# Designing a minibinder for a Pectobacterium single-stranded DNA-binding protein

The target was a single-stranded DNA-binding protein from Pectobacterium, possibly just one domain of it. The site was made mostly of β-strands, including the one at the N-terminus, with a few loop residues and a mix of nonpolar and charged side chains.

Target sequence: MSLLLQGKFLGARNREFTNNSGSYSFYELGVENLRPDGWGGQQSVQTAVRIPKKFVDAGILDKFQRLVGKNVLVPVWVDAYSGKNGATVQITLESDLIDVLPDQK

Starting sequence of the 68-residue minibinder: QPPVPYLRPKGEESPEEFIRVARLVLKAYRKSRRPEERYVAEAILAVLEEYNYDQELRDEFREALRNQ

Predicted complex (target, then binder):
């Protein structure tokens, strides 16, 4: 399902996991949003977006450096799956066309 | 910043597909109760309310997101 994720672009990072079947890694980008904390301040909410290998292989990570700190609109695919040990929501980058929105400050 | 849903439809998706994924997210949140999945469920509920989708599903989301 295609959605648009808006917020402050945090950059990308590599994530590595090891299980009984071996180890695997992937890149993710981060988007920050602020929510009221109930005390007159704000708290950071960070959303991780998995970057498919095809975009990494095409060089998308080099483009991300100039986006850090900017207000962006990220095209994402949202899905969820469940397994024996529980369920999880997965958010995946749908395209490399990330829009920069006006910075409100 | 205005409290706008940080996840929103592109406007080209099928309502049926959105509802299907919304039910999967709700199921995942009910089992996990993790904060990161709560935020996604809240964003999905905001979309369901904006487009006046399935009243029963909206009620299920509201119940699941109630503090318990």

All structures and outcomes here were computed, and none was checked by experiment. The starting design could not be placed on the target with confidence. Each round applied replacements to the best design so far, called the reference, and compared the result with it.

## Round 1: K10Y

Predicted affinity rose with K10Y, a replacement in a binder loop. The lysine version had no reliable binding mode, whereas Y10 lay against target S2, L3, L4 and P75. It also formed a backbone-to-backbone hydrogen bond with target S2 and a hydrogen bond to target E94.

Tyrosine offers a broad ring for packing and a hydroxyl for polar partners, which plausibly suited this mixed patch better than a flexible lysine. The variant became the reference.

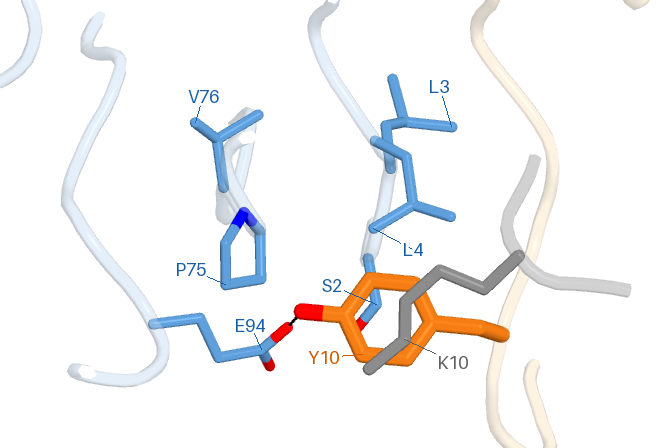
K10Y near target S2, L3, L4, P75, V76 and E94, with the old side chain in gray, the new one in orange and target residues in blue. The close-ups each come from a single predicted structure, whose polar contacts are dashed; only those that persist from model to model count as bonds in the text.

## Round 2: V40L+E42D

Together, V40L+E42D were predicted to diminish binding. Both positions sat in the binder's second helix, where V40 had only grazed target I91 and E42 had formed a salt bridge with target R35. The variant had no dependable placement.

Leucine adds bulk, while aspartate keeps the charge but shortens its reach. Either could have disturbed the fit, and the pair was dropped.

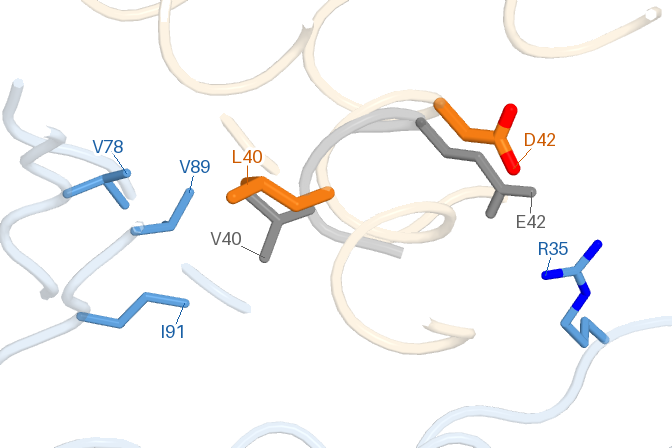
V40L+E42D with target R35, V78, V89 and I91.

## Round 3: E13M

E13M left predicted affinity essentially unchanged. In the reference, binder loop residue E13 had packed against target M1 and hydrogen-bonded to the backbone of target S2. Methionine kept the packing and gave up the hydrogen bond.

That bond was apparently dispensable, or a more nonpolar contact made up for it. With nothing gained, E13 stayed.

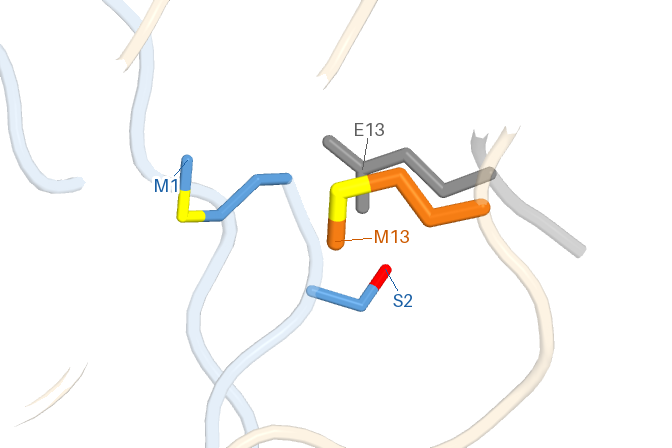
E13M beside target M1 and S2.

## Round 4: F18M+A28L

Predicted affinity fell sharply with F18M+A28L, both in the binder's first helix. F18 had rested on target M1 and A28 on target A87, but the variant could no longer be docked with confidence.

Methionine exchanged a rigid ring for a flexible chain, and leucine put a much larger group where a methyl had sufficed. Lost packing and crowding were both possible, though their shares could not be separated. Neither replacement was kept.

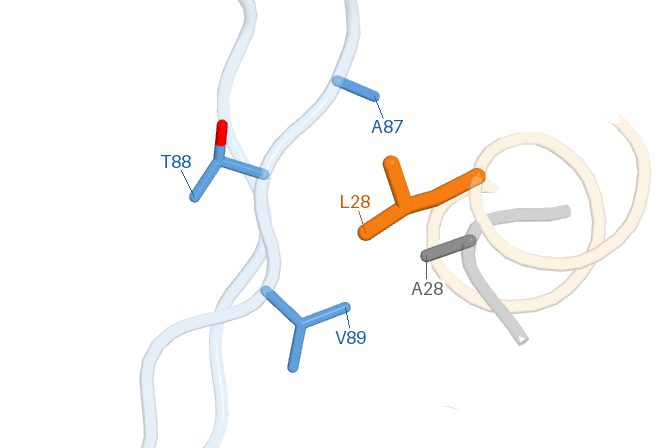
A28L near target A87, T88 and V89.

## Round 5: A28I

On its own, A28I was predicted to diminish binding. The contact between binder A28 and target A87 gave way to an uncertain binding mode.

When two alanines touch, their backbones are close and there is little spare room. Isoleucine is bulky and branches right next to the backbone, which also makes it less favorable in a helix. Together with the leucine variant, this suggested that position 28 needed a small residue, and alanine remained.

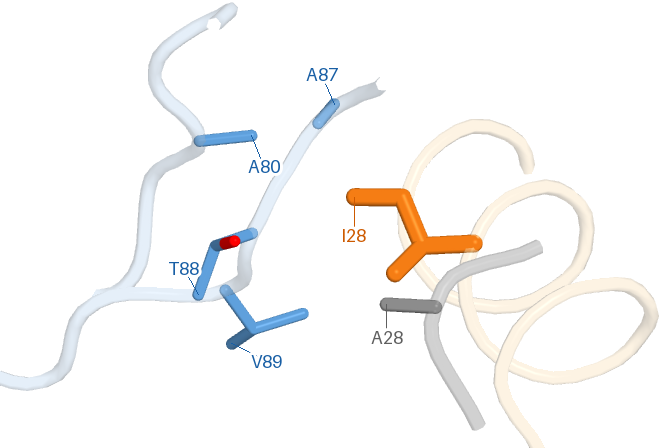
A28I among target A80, A87, T88 and V89.

## Round 6: K27N+E42D

The pair K27N+E42D lowered predicted affinity. Binder K27, in the first helix, had packed on target A87, and binder E42 had paired with target R35. No trustworthy pose emerged afterward.

Asparagine lacks lysine's long hydrocarbon stem, and both new residues are poorer helix formers than the ones they replaced. E42D had now appeared in two weaker variants, but never alone, so its own effect stayed unknown. The reference was retained.

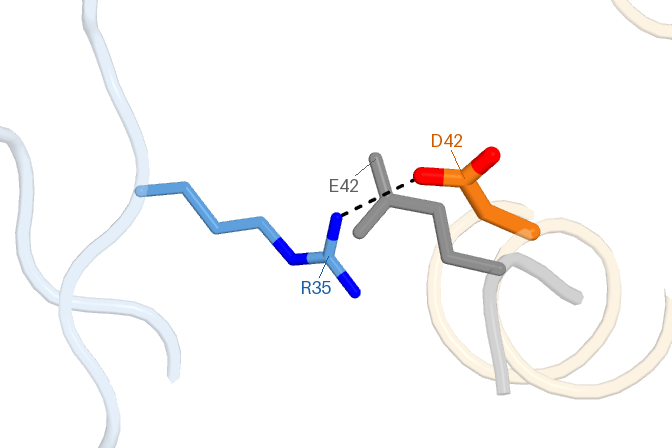
E42D and target R35.

## Round 7: R38K

With R38K, predicted affinity fell. Binder R38, in the second helix, had sat close to target R35, placing like charges together, and the lysine variant had no well-defined position on the target.

Lysine is also positive, so it would not have removed any repulsion. Arginines can sometimes stack their flat charged groups, but the contacts did not explain this loss. R38 was kept.

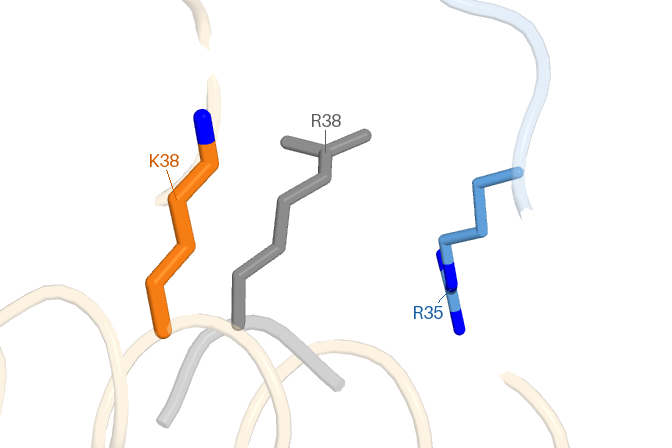
R38K next to target R35.

## Round 8: P3H

P3H made no appreciable difference to predicted affinity. Position 3 lay in the loop at the binder's N-terminus, and neither proline nor histidine touched the target consistently. A neutral result made sense for a residue outside the interface, and the replacement was not adopted.

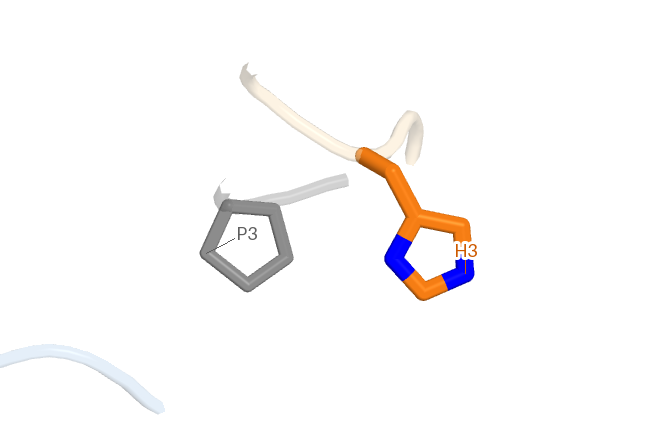
P3H, with the old binder laid onto the new pose and no target residue close enough to be drawn.

## Round 9: L24M

Exchanging leucine for methionine, L24M, was predicted to diminish binding. From the binder's first helix, L24 had packed against target A80 and A87. With methionine, the arrangement of the complex became uncertain.

The two side chains are similar in size and both nonpolar, so shape was the likelier issue. A branched leucine may have covered these small target residues better than a linear, more mobile chain. Leucine stayed.

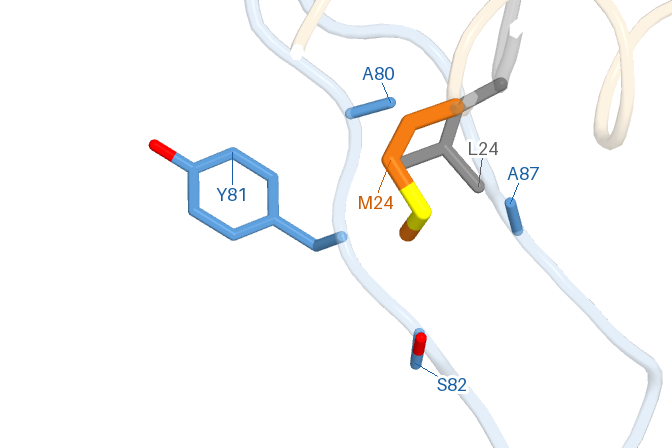
L24M with target A80, Y81, S82 and A87.

## Round 10: V21K

Predicted affinity dropped with V21K. Binder V21, also in the first helix, had packed on target M1 and D79, while the lysine variant found no convincing binding mode.

A positive charge near an aspartate might look attractive, but it has to fit and to repay the cost of shedding water. This spot seemed better suited to a compact nonpolar group, and valine was retained.

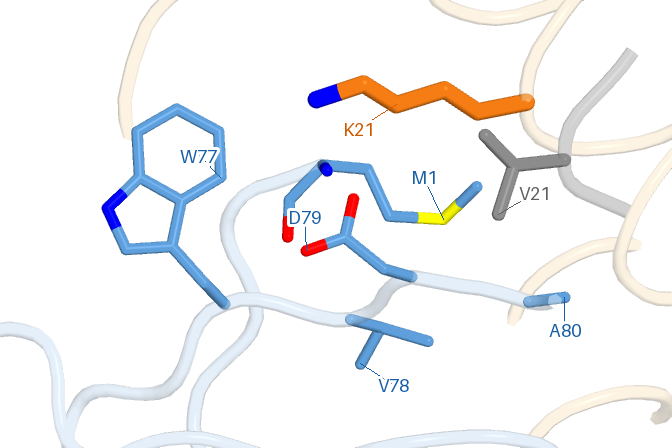
V21K near target M1, W77, V78, D79 and A80.

## Round 11: E13F+R20K

Predicted affinity held about level with E13F+R20K. Binder F13 still packed on target M1, without glutamate's hydrogen bond to the S2 backbone. In the first helix, binder R20 had formed a salt bridge with target D79, but K20 made no lasting contact.

Other contacts rearranged. Binder V21 moved from target D79 to V78, binder L24 lost target A80, and binder K31 took over from K27 against target A87. Binder R34 also gained a hydrogen bond to the A87 backbone. These gains and losses may have cancelled, and the reference did not change.

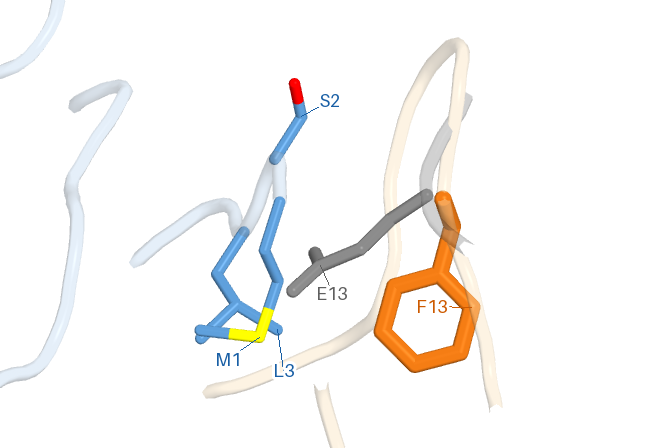
E13F with target M1, S2 and L3, the old binder laid onto the new pose.

## Round 12: K27R

K27R was predicted to diminish binding. Binder K27 had lain against target A87, and with arginine the binder could not be positioned reliably.

Charge was preserved, so the broader tip of arginine may have fitted poorly. Since the variant carrying the shorter asparagine had also scored lower, lysine's long, slim shape may have mattered, though that earlier variant included a second replacement. K27 remained.

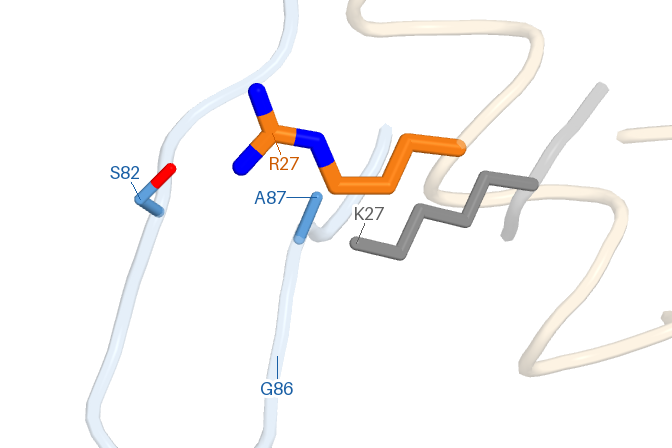
K27R beside target S82, G86 and A87.

## Round 13: Y6P

Predicted affinity rose steeply with Y6P. In the loop just before the binder's strand, Y6 had only brushed target L4, L5 and Q6. P6 formed a backbone-to-backbone hydrogen bond with target Q6 and packed against target N33. Elsewhere, binder P35 gained contact with target R35, while binder E42 lost its salt bridge to that arginine.

Proline has no backbone NH to donate, so the new bond must have used its carbonyl. Its ring restricts the backbone and may have held the chain in a shape suited to pairing with the target strand. The E42 salt bridge was evidently not required in this design, which became the new reference.

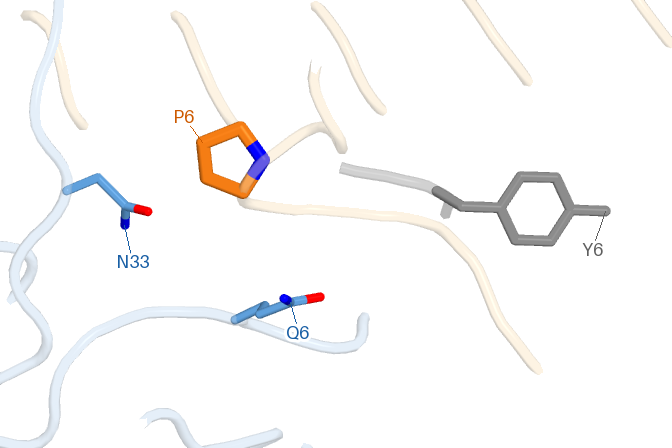
Y6P with target Q6 and N33, the old binder laid onto the new pose.

## Round 14: V21Q

A large fall in predicted affinity followed V21Q. Binder V21 had packed on target M1 and D79. Glutamine instead lay against target A80 and hydrogen-bonded to its backbone, and binder V40 picked up target V78.

Meanwhile, binder R20 lost its salt bridge to target D79, and binder P35 lost contact with target R35. Neither the new hydrogen bond nor relief of the like-charge pairing between binder E17 and target D79 compensated. As with lysine, a longer polar side chain seemed a poor substitute for valine, and it was discarded.

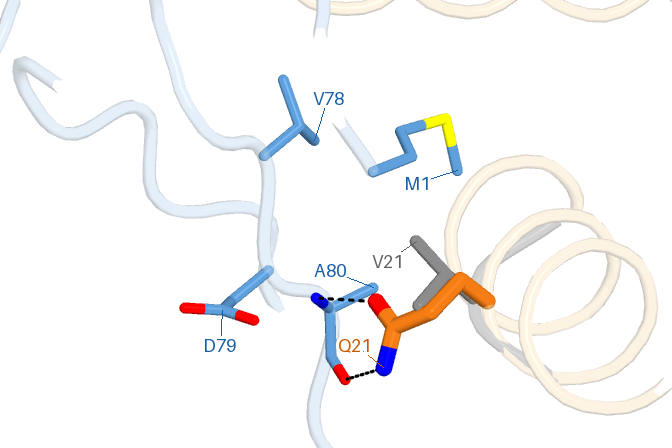
V21Q among target M1, V78, D79 and A80.

## Round 15: L7Y+E36D

The combination L7Y+E36D was predicted to boost binding. On the binder's strand, L7 had packed against target L3 and L5, and Y7 kept those contacts while also reaching target V76. In the second helix, binder E36 had packed on target T47, whereas the shorter D36 only skimmed target V45, Q46 and T47. Binder A43 lost its contact with target L3.

Wider coverage of the nonpolar patch by the tyrosine ring was a plausible explanation, but neither replacement was tested alone. Both were carried into the new reference.

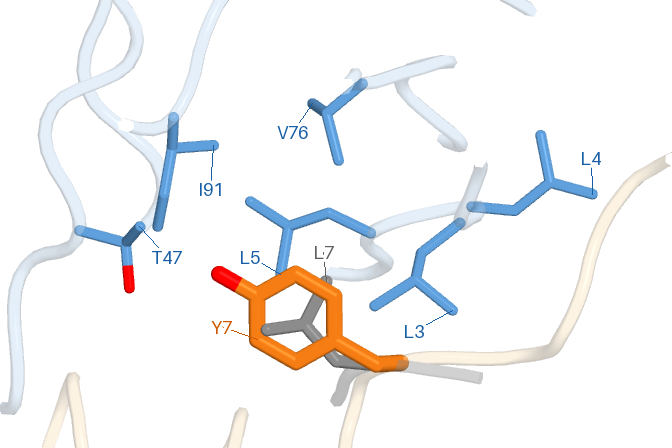
L7Y with target L3, L4, L5, T47, V76 and I91.

## Round 16: Y39R

Y39R cut predicted affinity heavily. Binder Y39, in the second helix, had packed on target N33 and V45, and the arginine variant had no secure placement.

The replacement removed an aromatic surface and introduced a positive charge in the neighborhood of target R35. Poorer packing, repulsion or both could have been responsible, so tyrosine was kept.

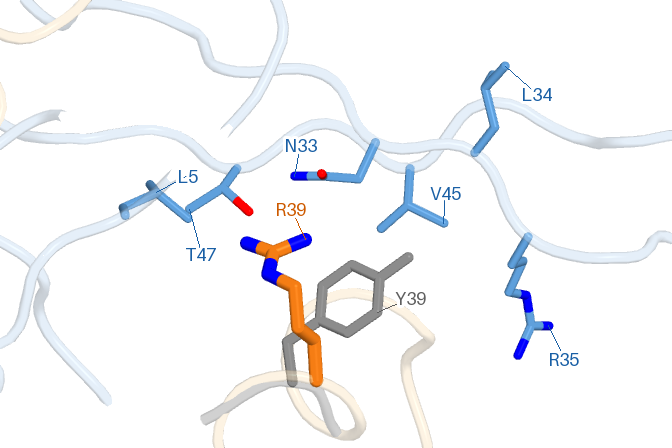
Y39R near target L5, N33, L34, R35, V45 and T47, the variant laid onto the earlier design's pose.

## Round 17: V21Q

Applied to the updated reference, V21Q was again predicted to diminish binding greatly. Valine's packing on target M1 and D79 was reduced to glancing contacts with target M1, V78, D79 and A80. The binder shifted, and its R20 once more lost the salt bridge to target D79.

That bridge had also disappeared in round 11 with no net penalty, so its loss alone was an unlikely explanation. The common thread in the position 21 variants was the removal of a compact nonpolar side chain. Valine stayed.

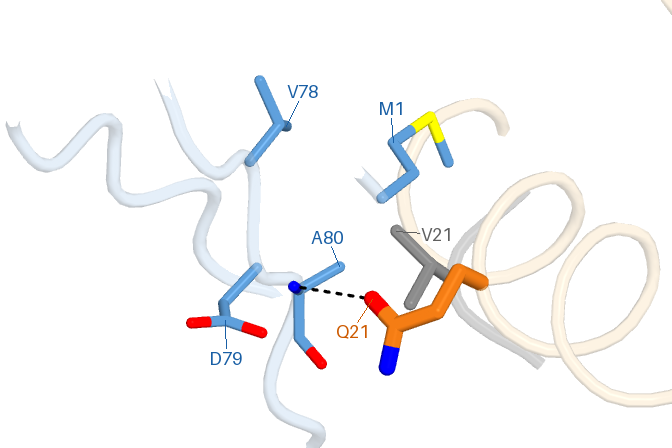
V21Q with target M1, V78, D79 and A80.

## Round 18: K31E+P35E

Predicted affinity fell a long way with K31E+P35E. Binder K31, in the first helix, had hydrogen-bonded to the backbone of target N85, and binder P35, in the second, had packed on target V45. The variant's binding mode was unresolved.

Glutamate cannot donate a hydrogen bond as lysine does, and it offers neither proline's rigidity nor its nonpolar ring. Either change could have been costly, and both were rejected.

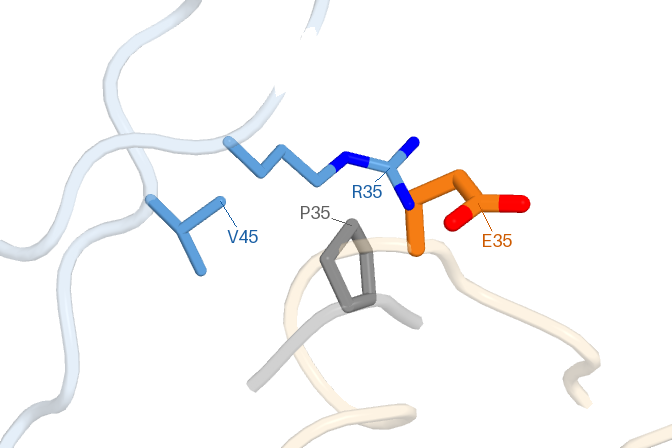
P35E near target R35 and V45, the variant laid onto the earlier design's pose.

## What this target wants from a binder

The best design was the one from round 15, carrying Y6P+L7Y+K10Y+E36D. Its modelled interface was confident, and its predicted affinity was far above that of the start.

Final sequence: QPPVPPYRPYGEESPEEFIRVARLVLKAYRKSRRPDERYVAEAILAVLEEYNYDQELRDEFREALRNQ

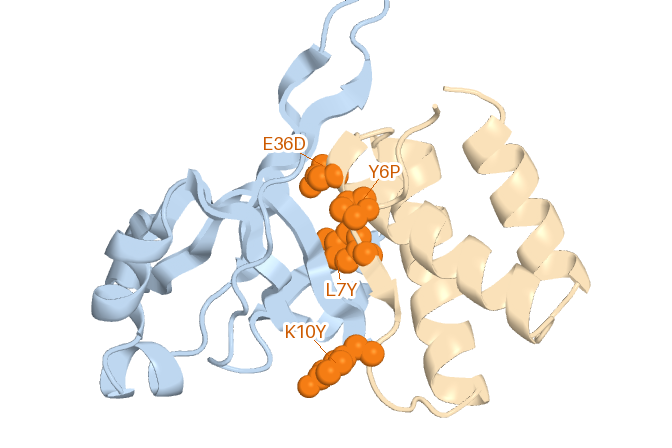
The whole final complex, with the target in pale blue, the binder in pale orange and side chains that differ from the start as orange spheres.

The predictions favored backbone pairing along the target's N-terminal strand, with binder P6, R8 and Y10 bonding to target Q6, L4 and S2, respectively. Proline suited binder position 6 and tyrosine position 10. Tyrosine at 7 covered target L3, L5 and V76, though its benefit was seen only together with D36.

In the first helix, the predictions favored close nonpolar packing: a compact valine at 21 against target M1 and D79, leucine at 24 against A80, and a small alanine at 28 against A87, with lysine at 27 alongside. In the second helix, they favored the ring of Y39 over target N33 and V45. Binder F18, K31 and P35 also made contacts worth preserving, but were only changed in pairs.

Binder positions 3 and 13 tolerated the replacements tried, and the salt bridges from R20 and E42 appeared less important than fit. The predictions argued against long polar residues at 21, extra bulk at 28 and arginine at 39. Even the conservative L24M, K27R and R38K lowered predicted affinity, so matching charge or hydrophobicity alone was not enough.